Q: Which surface of the target does this binder cover? The target is a bacterial putative restriction endonuclease domain-containing protein, and the design is a 90-residue minibinder.

Target: MSTETRDQPPAGRIVLTYEDYCALPNDGRRYEILEGELFVTPSPSRAHQAFAANLLIALKPFAAAQDLGEVFIAPFDVILEKTSVVVPDLLFVSRQRLGIVTDRGVEGAPDLIVEILSPGTARRDRVEKAQLYARHGVRHYWLVDPDARTVEAFELVEGRYQRTVQLAGEATFAPSLFPGLAVSLRSLWG

Starting binder: GRSALFDGPPPEENPALLIALLNSGERALYRRKIAEQRAAVRARRDLTDEERRRALRNLDRNERVVDRMKAEAEARARAGGGPPDPPPRR

Modelled complex:
């Protein structure tokens, strides 16, 4: 008689991989795989697109001028494991870690992932993606809610995210990951 | 516990999967993955008979979704009269 129950591989569940991701149809939809399960990302709203573009403009020239690393904007794949492929709204890889950046995407955990919330994806970004990113060692995770006009920055500490920044409205955002950068959120909302 | 072996959303409730399965290549791929998983379930020594039957029912459920999406894709082709493909996406 066995008295032990251990975590076992799923039984009777279909698990998709990066190879399967690469075979997905080019139908204009943006797909992601989270732990083997397929998801579709909704088209960005005007507010979502505006924040993403404005944040890229704030971060990329600064990172380049300070030789900090490279900033990327979606679409650009992040392959965290063979069964988890995400397409974050923005990401940053430090100069010392640029070896994980390939022509096809980032093979590993970026130093920063930024997700800009859309209706219907908030739980995925706040819970499921946060857990996935923490497990893979993504040091910095920013959540942006363009409807609520909030920015939250999280830092990975002992395997869990700790919120280090919570801003709203037109506050100044001065993330420690980009030392010397100070950006008014007013300029980001569009 | 043991119920976590079967955790996962129902395939018929996954919009991304249903969209992908309108494509015949994706249906063929997904059927291969179902067949592989069916063989793996049959080979696992750690499953009770009831757990094995539950796993196989889940795979049958997935196969029924593939069959449904094949029929849906064929119905769309007939109903549309074969309309022109949309322009390439940018």
């Amino acid at each position: 008689m066995s008295t032990e129950t251990r975590d076992q591989p799923p039984a009777g569940r279909i698990v998709l991989t990066y190879e399967d991701y690469c075979a997905l149809p080019n139908d204009g939809r943006r797909y992601e795989i989270l732990e083997g399960e397929l998801f579709v990302t909704p088209s960005p709203s005007r507010a979502h697109q505006a924040f993403a573009a404005n944040l890229l403009i704030a971060l990329k020239p600064f990172a380049a001028a300070q030789d900090l690393g490279e900033v990327f904007i979606a679409p650009f794949d992040v392959i965290l494991e063979k069964t988890s492929v995400v397409v974050p709204d923005l990401l940053f890889v430090s100069r010392q870690r640029l070896g994980i950046v390939t022509d096809r995407g980032v093979e590993g955990a970026p130093d920063l992932i930024v997700e800009i919330l859309s209706p219907g994806t908030a739980r995925r970004d706040r819970v499921e993606k946060a857990q996935l990113y923490a497990r893979h060692g993504v040091r910095h995770y920013w959540l942006v809610d363009p409807d609520a006009r909030t920015v939250e920055a999280f830092e990975l500490v002992e395997g869990r995210y700790q919120r280090t920044v919570q801003l709203a409205g037109e506050a100044t955002f001065a993330p420690s990951l980009f030392p010397g950068l100070a950006v008014s959120l007013r300029s980001l909302w569009g | 516990g043991r119920s976590a072996l079967f955790d996962g959303p129902p395939p018929e409730e996954n919009p991304a999967l249903l969209i992908a399965l309108l494509n015949s290549g994706e249906r063929a791929l997904y059927r291969r993955k179902i067949a592989e998983q069916r063989a793996a379930v049959r080979a696992r020594r750690d499953l009770t008979d009831e757990e094995r039957r539950r796993a196989l029912r889940n795979l049958d459920r997935n196969e029924r979704v593939v069959d449904r999406m094949k029929a849906e894709a064929e119905a769309r082709a007939r109903a549309g009269g074969g309309p022109p493909d949309p322009p390439p996406r940018r």

A: It covers the target's loop from P9 to L16, the short helix around D20, R29 in the following loop, and the strand from E37 to V40. Binder helices 2 and 3 meet the first loop, while helix 1 lies against the strand. Every structure and outcome here is a computed prediction, untested by experiment.

Q: The first step is R44I, in the binder loop after helix 2. What happens?

A: It is predicted to diminish binding greatly. R44 hydrogen-bonds to the backbone of target P9 and P10, which an isoleucine side chain cannot do. That loss may be the cause, though the variant has no reliable pose to inspect.

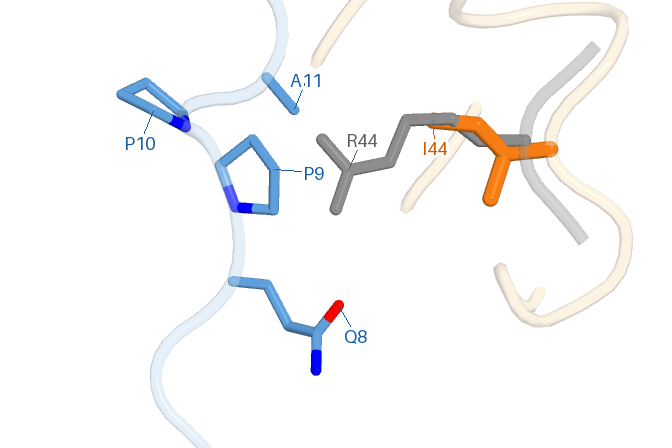
R44I laid onto the earlier pose near target Q8 to A11, with the old side chain gray, the new one orange and target residues blue. Here and below, any dashes link polar atoms that lie close in one sampled model; only those that persist from model to model count as bonds in the text.

Q: What about I34L, in helix 2?

A: This is a far poorer predicted binder. I34 rests against target I14, and with leucine the binder cannot be placed with confidence. The two side chains are equally large and both nonpolar, so the position of the branch may matter.

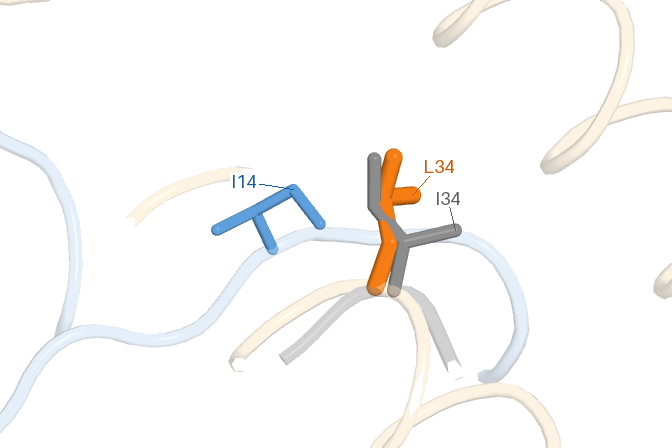
I34L beside target I14.

Q: And K33N together with V41W, on the same helix?

A: The pair is computed to be highly unfavorable, leaving no dependable pose. K33 lies against target I14 and L16, hydrogen-bonds to the V15 backbone and forms a salt bridge with D20. Asparagine is shorter and uncharged, while tryptophan may be too bulky where V41 meets target A11. Either swap could be responsible.

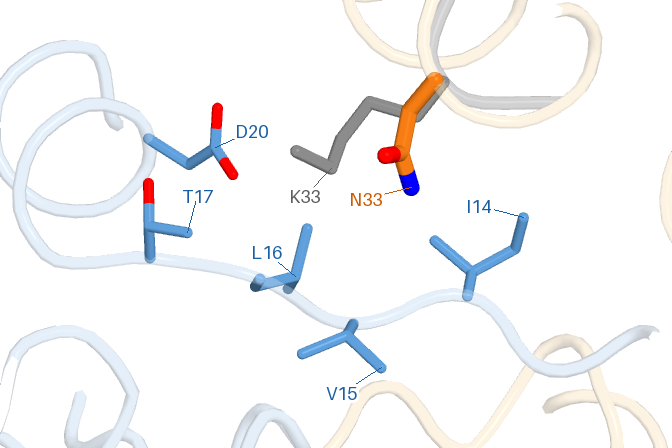
K33N overlaid on the earlier pose, with target I14 to T17 and D20.

Q: How do I19N in helix 1 and E26Q in helix 2 fare together?

A: They are predicted to improve binding, and both enter the parent sequence, the best design so far. E26 only grazes target A23, L24 and P25, whereas Q26 settles against them and hydrogen-bonds to the A23 backbone. N19 touches target R29, as isoleucine does. Elsewhere, binder R89 gains a bond to the R29 backbone, while binder P9 and R44 give up contacts. This step alone cannot divide the credit.

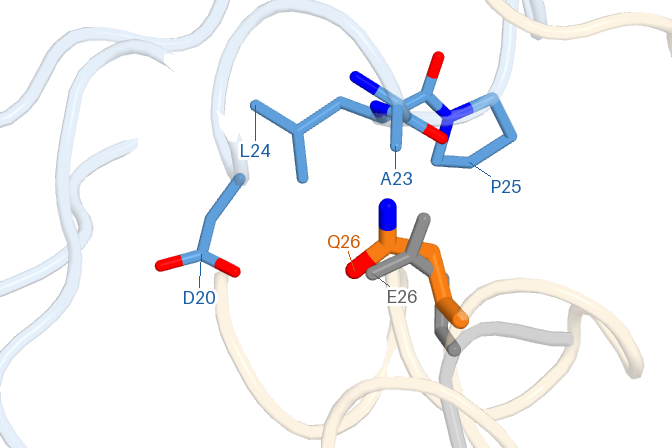
E26Q among target D20, A23, L24 and P25.

Q: What does N62L do in helix 3?

A: It is predicted to impair binding. Leucine makes fuller contact with target I14 than asparagine does, but binder N14 loses its hydrogen bond to the target L38 backbone, and binder Q26 leaves target L24. The local gain seems to cost more elsewhere.

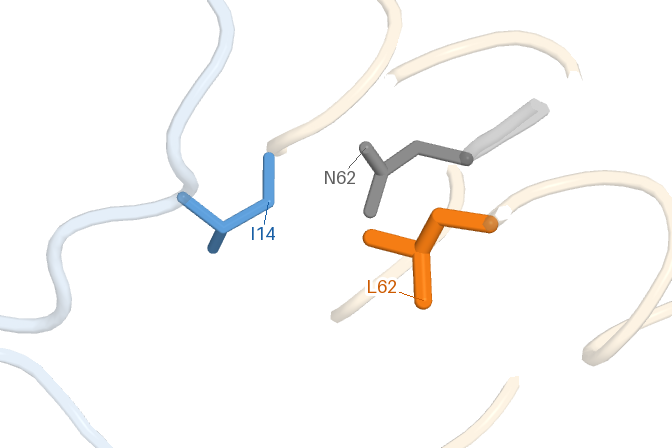
N62L next to target I14.

Q: What comes of L29V with Q37F, both in helix 2?

A: The result is a much poorer predicted binder, with an uncertain placement. L29 only brushes target A23, but Q37 touches target I14 and hydrogen-bonds to the G12 backbone. Phenylalanine cannot supply that bond, a plausible cause, although neither swap is tested alone.

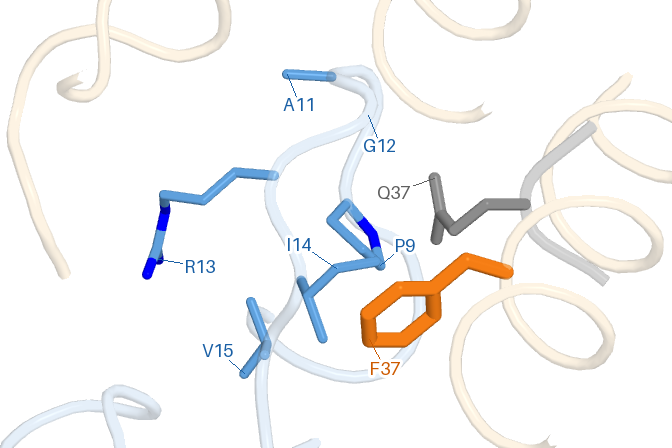
Q37F with target P9 and A11 to V15.

Q: How about K33G by itself?

A: It is computed to be strongly unfavorable, and no trustworthy pose emerges. Glycine removes the side chain that reaches target I14, V15, L16 and D20, and it also tends to destabilize helices. Lysine probably suits this spot because its hydrocarbon stem covers nonpolar residues while its charged tip meets the aspartate.

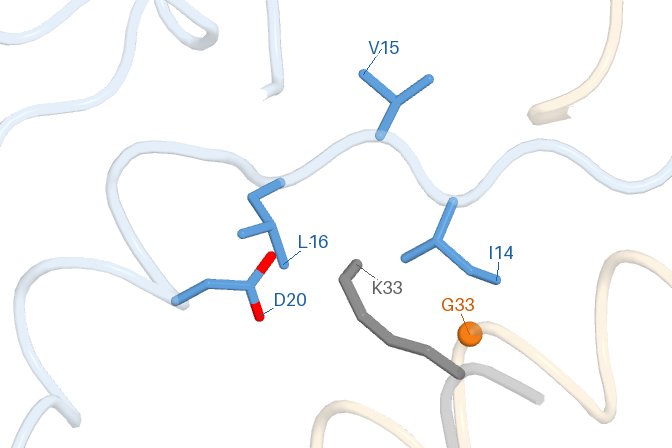
K33G facing target I14, V15, L16 and D20.

Q: And N14F, in the binder loop before helix 1?

A: That swap is predicted to diminish binding sharply. N14 hydrogen-bonds to the backbone of target L38, and the variant has no well-defined pose. This part of the strand probably needs a polar partner, which a phenyl ring cannot be.

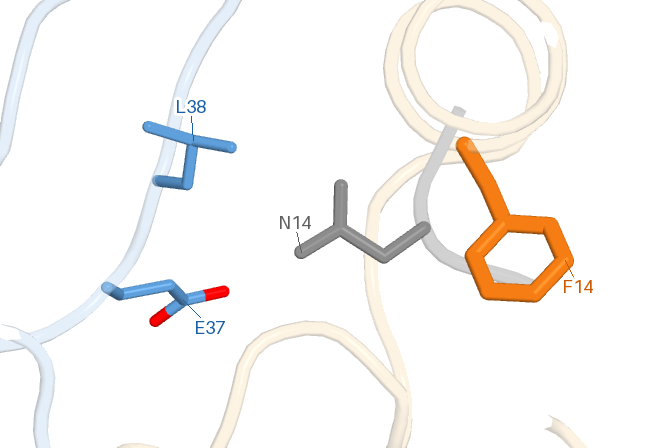
N14F near target E37 and L38.

Q: What of L5F with R89K, near the binder's two ends?

A: Predicted binding is essentially unchanged, so the parent sequence stays. L5 has no lasting contact, and F5 only skims target P10 and A11. K89 keeps the backbone-to-backbone bond with target L24 and touches N26, but lacks arginine's bonds to Y21 and R29. New backbone bonds from binder A4 and F6 to target A11 may offset that loss.

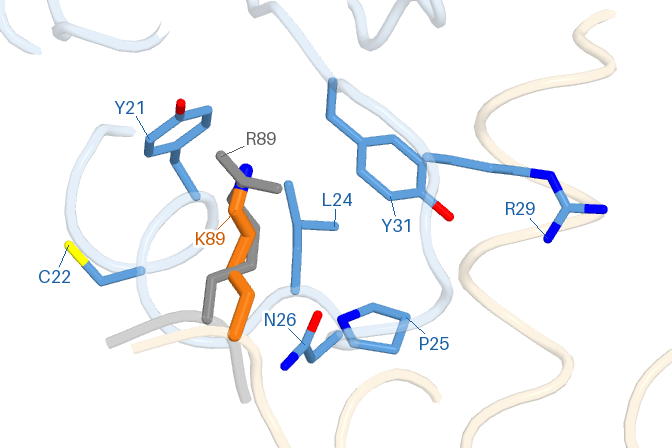
R89K with target residues including Y21, L24, N26 and R29.

Q: What if N14W and R89W are combined?

A: Together they are predicted to impair binding severely, and the binder's position becomes uncertain. Bulky rings replace the side chains that bond to target L38 and to target Y21 and R29. The result echoes N14F, but the share due to R89W is unknown.

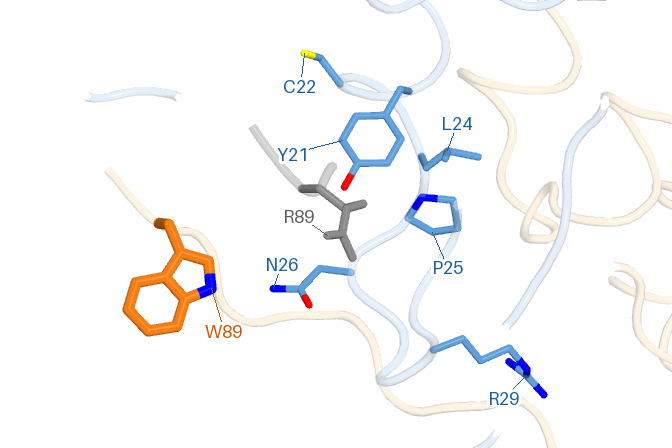
R89W laid onto the earlier pose, near target Y21, L24, N26 and R29.

Q: Next is Q26E, restoring the starting residue. How does it compare?

A: It is a poorer predicted binder than the parent sequence. Glutamate gives up the bond to the target A23 backbone and the packing along A23 to P25, and puts a negative charge near target D20. Repulsion is a likely contributor. Since N19 stays in place, this step isolates an advantage of glutamine over glutamate.

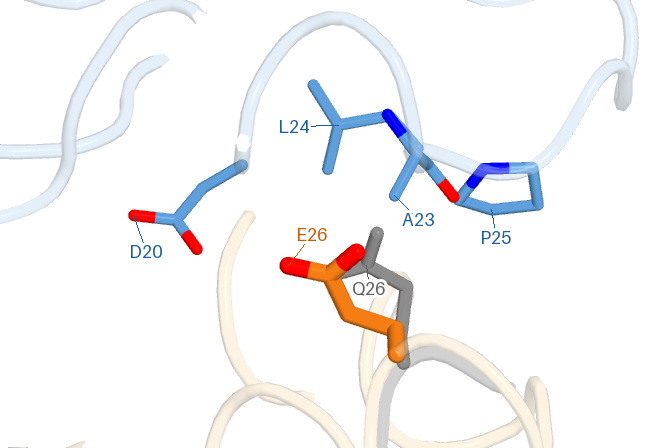
Q26E beside target D20 and A23 to P25.

Q: And L59Y in helix 3, with R90F at the binder's tip?

A: The combination is computed to be unfavorable. Y59 keeps leucine's contacts with target G12 and I14 and adds a bond to the G12 backbone. F90 loses arginine's salt bridge with target D77 and its backbone bond with C22, and merely grazes P119 and G120. The pose shifts, and binder Q37 and R89 lose hydrogen bonds, so the blame cannot be assigned to one swap.

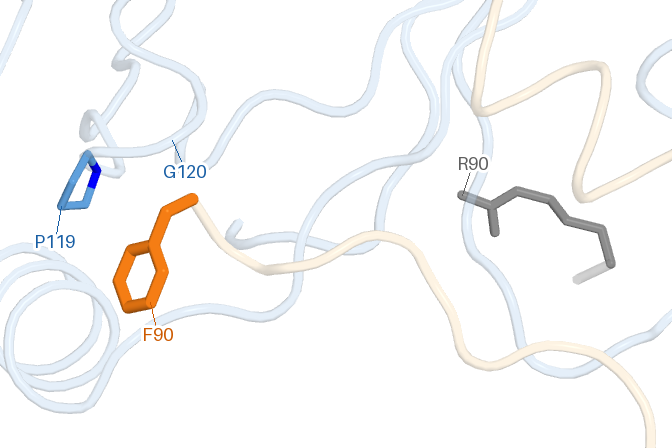
R90F near target P119 and G120, with the old binder laid onto the new pose.

Q: What does A4L do, in the binder's opening loop?

A: It is predicted to boost binding and joins the parent sequence. A4 hardly reaches target E35, whereas L4 pairs its backbone with that of target A11. Binder F6 also bonds to the A11 backbone and rests on target R13. Because these bonds use main-chain atoms, leucine may help indirectly, by changing how the loop lies.

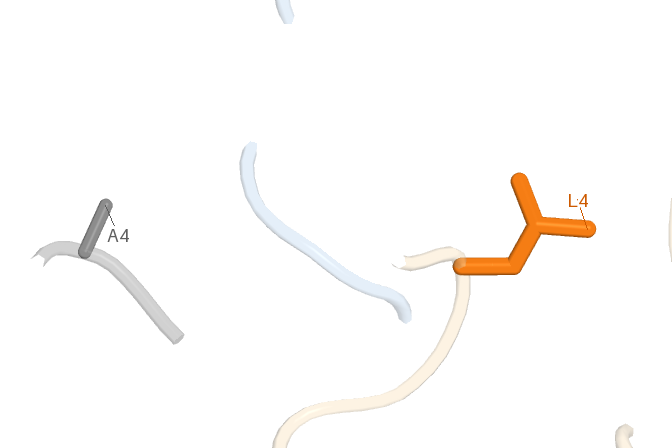
A4L with the old binder laid onto the new pose and no target residue close enough to draw.

Q: How does N62L fare in this new parent sequence?

A: Here it is predicted to impair binding greatly. Leucine again turns a glancing touch on target I14 into packing, and binder N14 again loses its bond to target L38. Binder F6 also loses its bond to target A11 and its contact with R13. The repeat suggests that leucine here unsettles other parts of the interface.

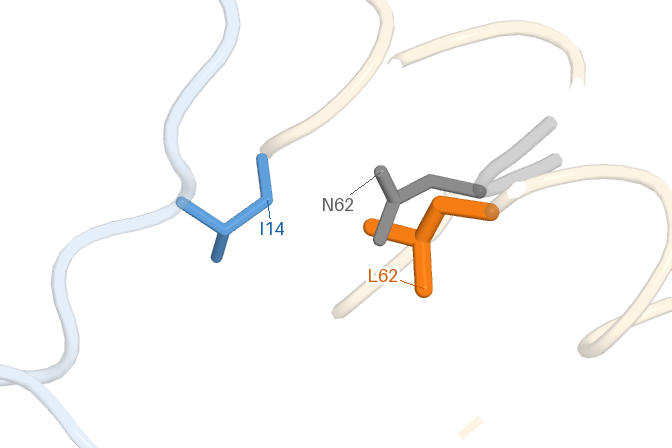
N62L alongside target I14.

Q: What about A16I, in helix 1?

A: That gives a far poorer predicted binder. Isoleucine touches the same target residues as alanine, L38, F39 and V40, but the pose moves. Binder F6, N14 and N19 lose hydrogen bonds to target A11, L38 and R29, respectively. The larger side chain probably keeps the helix from sitting as closely against the strand.

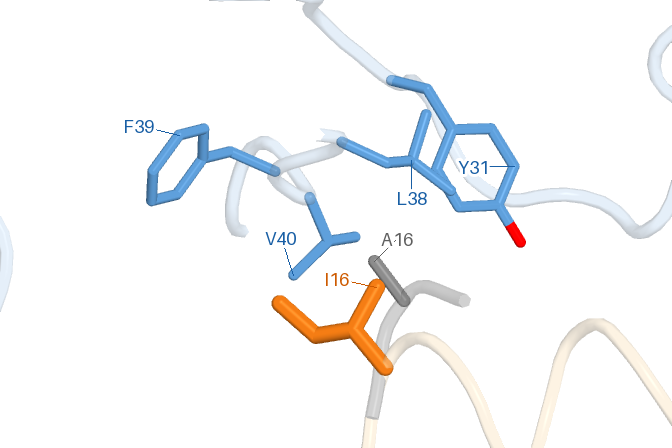
A16I against target Y31, L38, F39 and V40.

Q: And L4I, back in the opening loop?

A: It is computed to be about neutral, and the parent sequence keeps leucine. Both residues make the same backbone bond with target A11, which fits a contact that depends little on where the side chain branches.

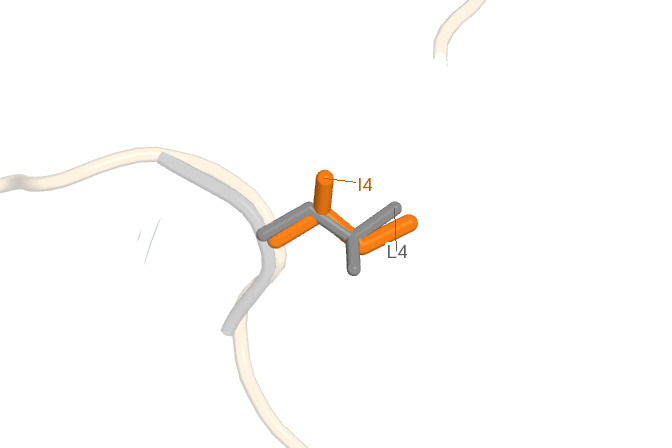
L4I, with no target residue near enough to be shown.

Q: What happens with N23M, between binder helices 1 and 2?

A: It is predicted to diminish binding by a wide margin. N23 lies against target P25, and the methionine variant has no reliable pose. That contact alone does not explain so large an effect, though asparagine may support the turn between the helices.

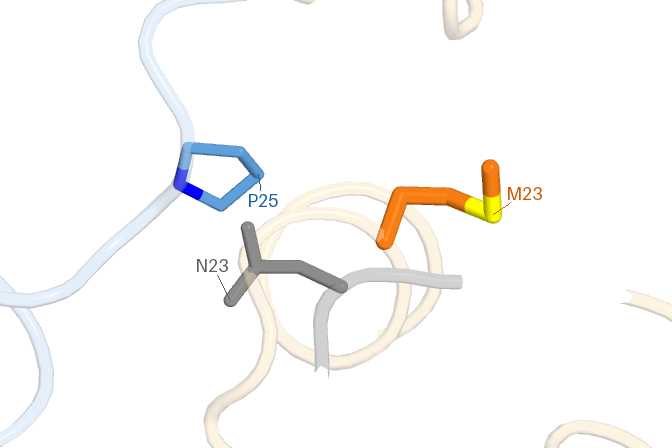
N23M overlaid on the earlier pose beside target P25.

Q: How does Q26F turn out, in helix 2?

A: It is computed to be highly favorable and enters the parent sequence. Q26 at this stage hydrogen-bonds to the backbone of target D20 and A23 and touches A23 and L24. Phenylalanine gives up those bonds and packs against target L16 and L24, while binder P9 and L29 gain contacts with target E37 and D20, respectively. Covering the leucines with a nonpolar ring apparently outweighs the lost bonds.

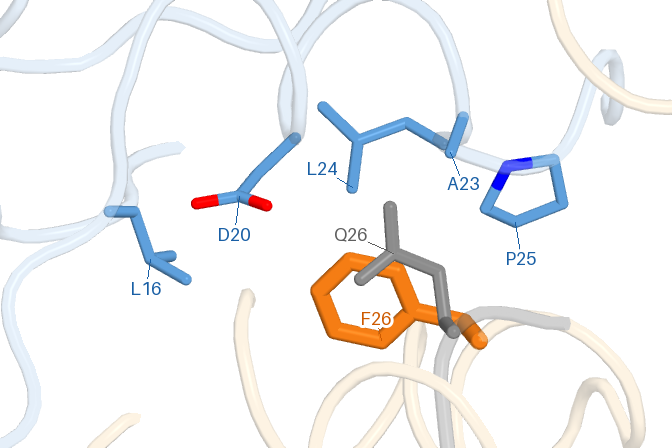
Q26F among target L16, D20, A23, L24 and P25.

Q: Which design is best overall?

A: The one carrying A4L, I19N and E26F relative to the start. It is a far better predicted binder than the starting design, with a confidently modelled interface.

Final binder: GRSLLFDGPPPEENPALLNALLNSGFRALYRRKIAEQRAAVRARRDLTDEERRRALRNLDRNERVVDRMKAEAEARARAGGGPPDPPPRR

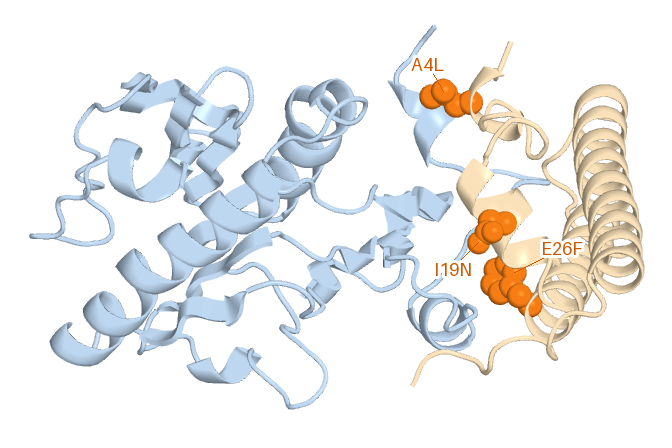
The final complex, with the target pale blue, the binder pale orange and the side chains changed by A4L, I19N and E26F as orange spheres.

Q: So what does this target want from a binder?

A: The predictions favor nonpolar cover for target I14, L16 and L24, supplied by binder F26, Y30 and I34 on helix 2. At position 26, phenylalanine ranks above glutamine, and glutamine above glutamate, whose charge sits near target D20. That aspartate pairs instead with binder K33.

Around this core, they favor small A16 against the target strand and polar side chains that reach the target backbone: N14, R44 and probably Q37. Asparagine is also preferred to methionine at binder position 23. Leucine and isoleucine serve about equally at position 4, although L4 has no steady contact in the final model. Binder N19 bonds to target D27, R29 and Y31 there, but its own contribution is never isolated.

The swaps to avoid, by these predictions, are aromatic rings at binder position 14, extra bulk at 16, a negative charge at 26, loss of lysine at 33, and leucine at 34 or 62. A new local contact is worth judging by whether the hydrogen bonds elsewhere survive it.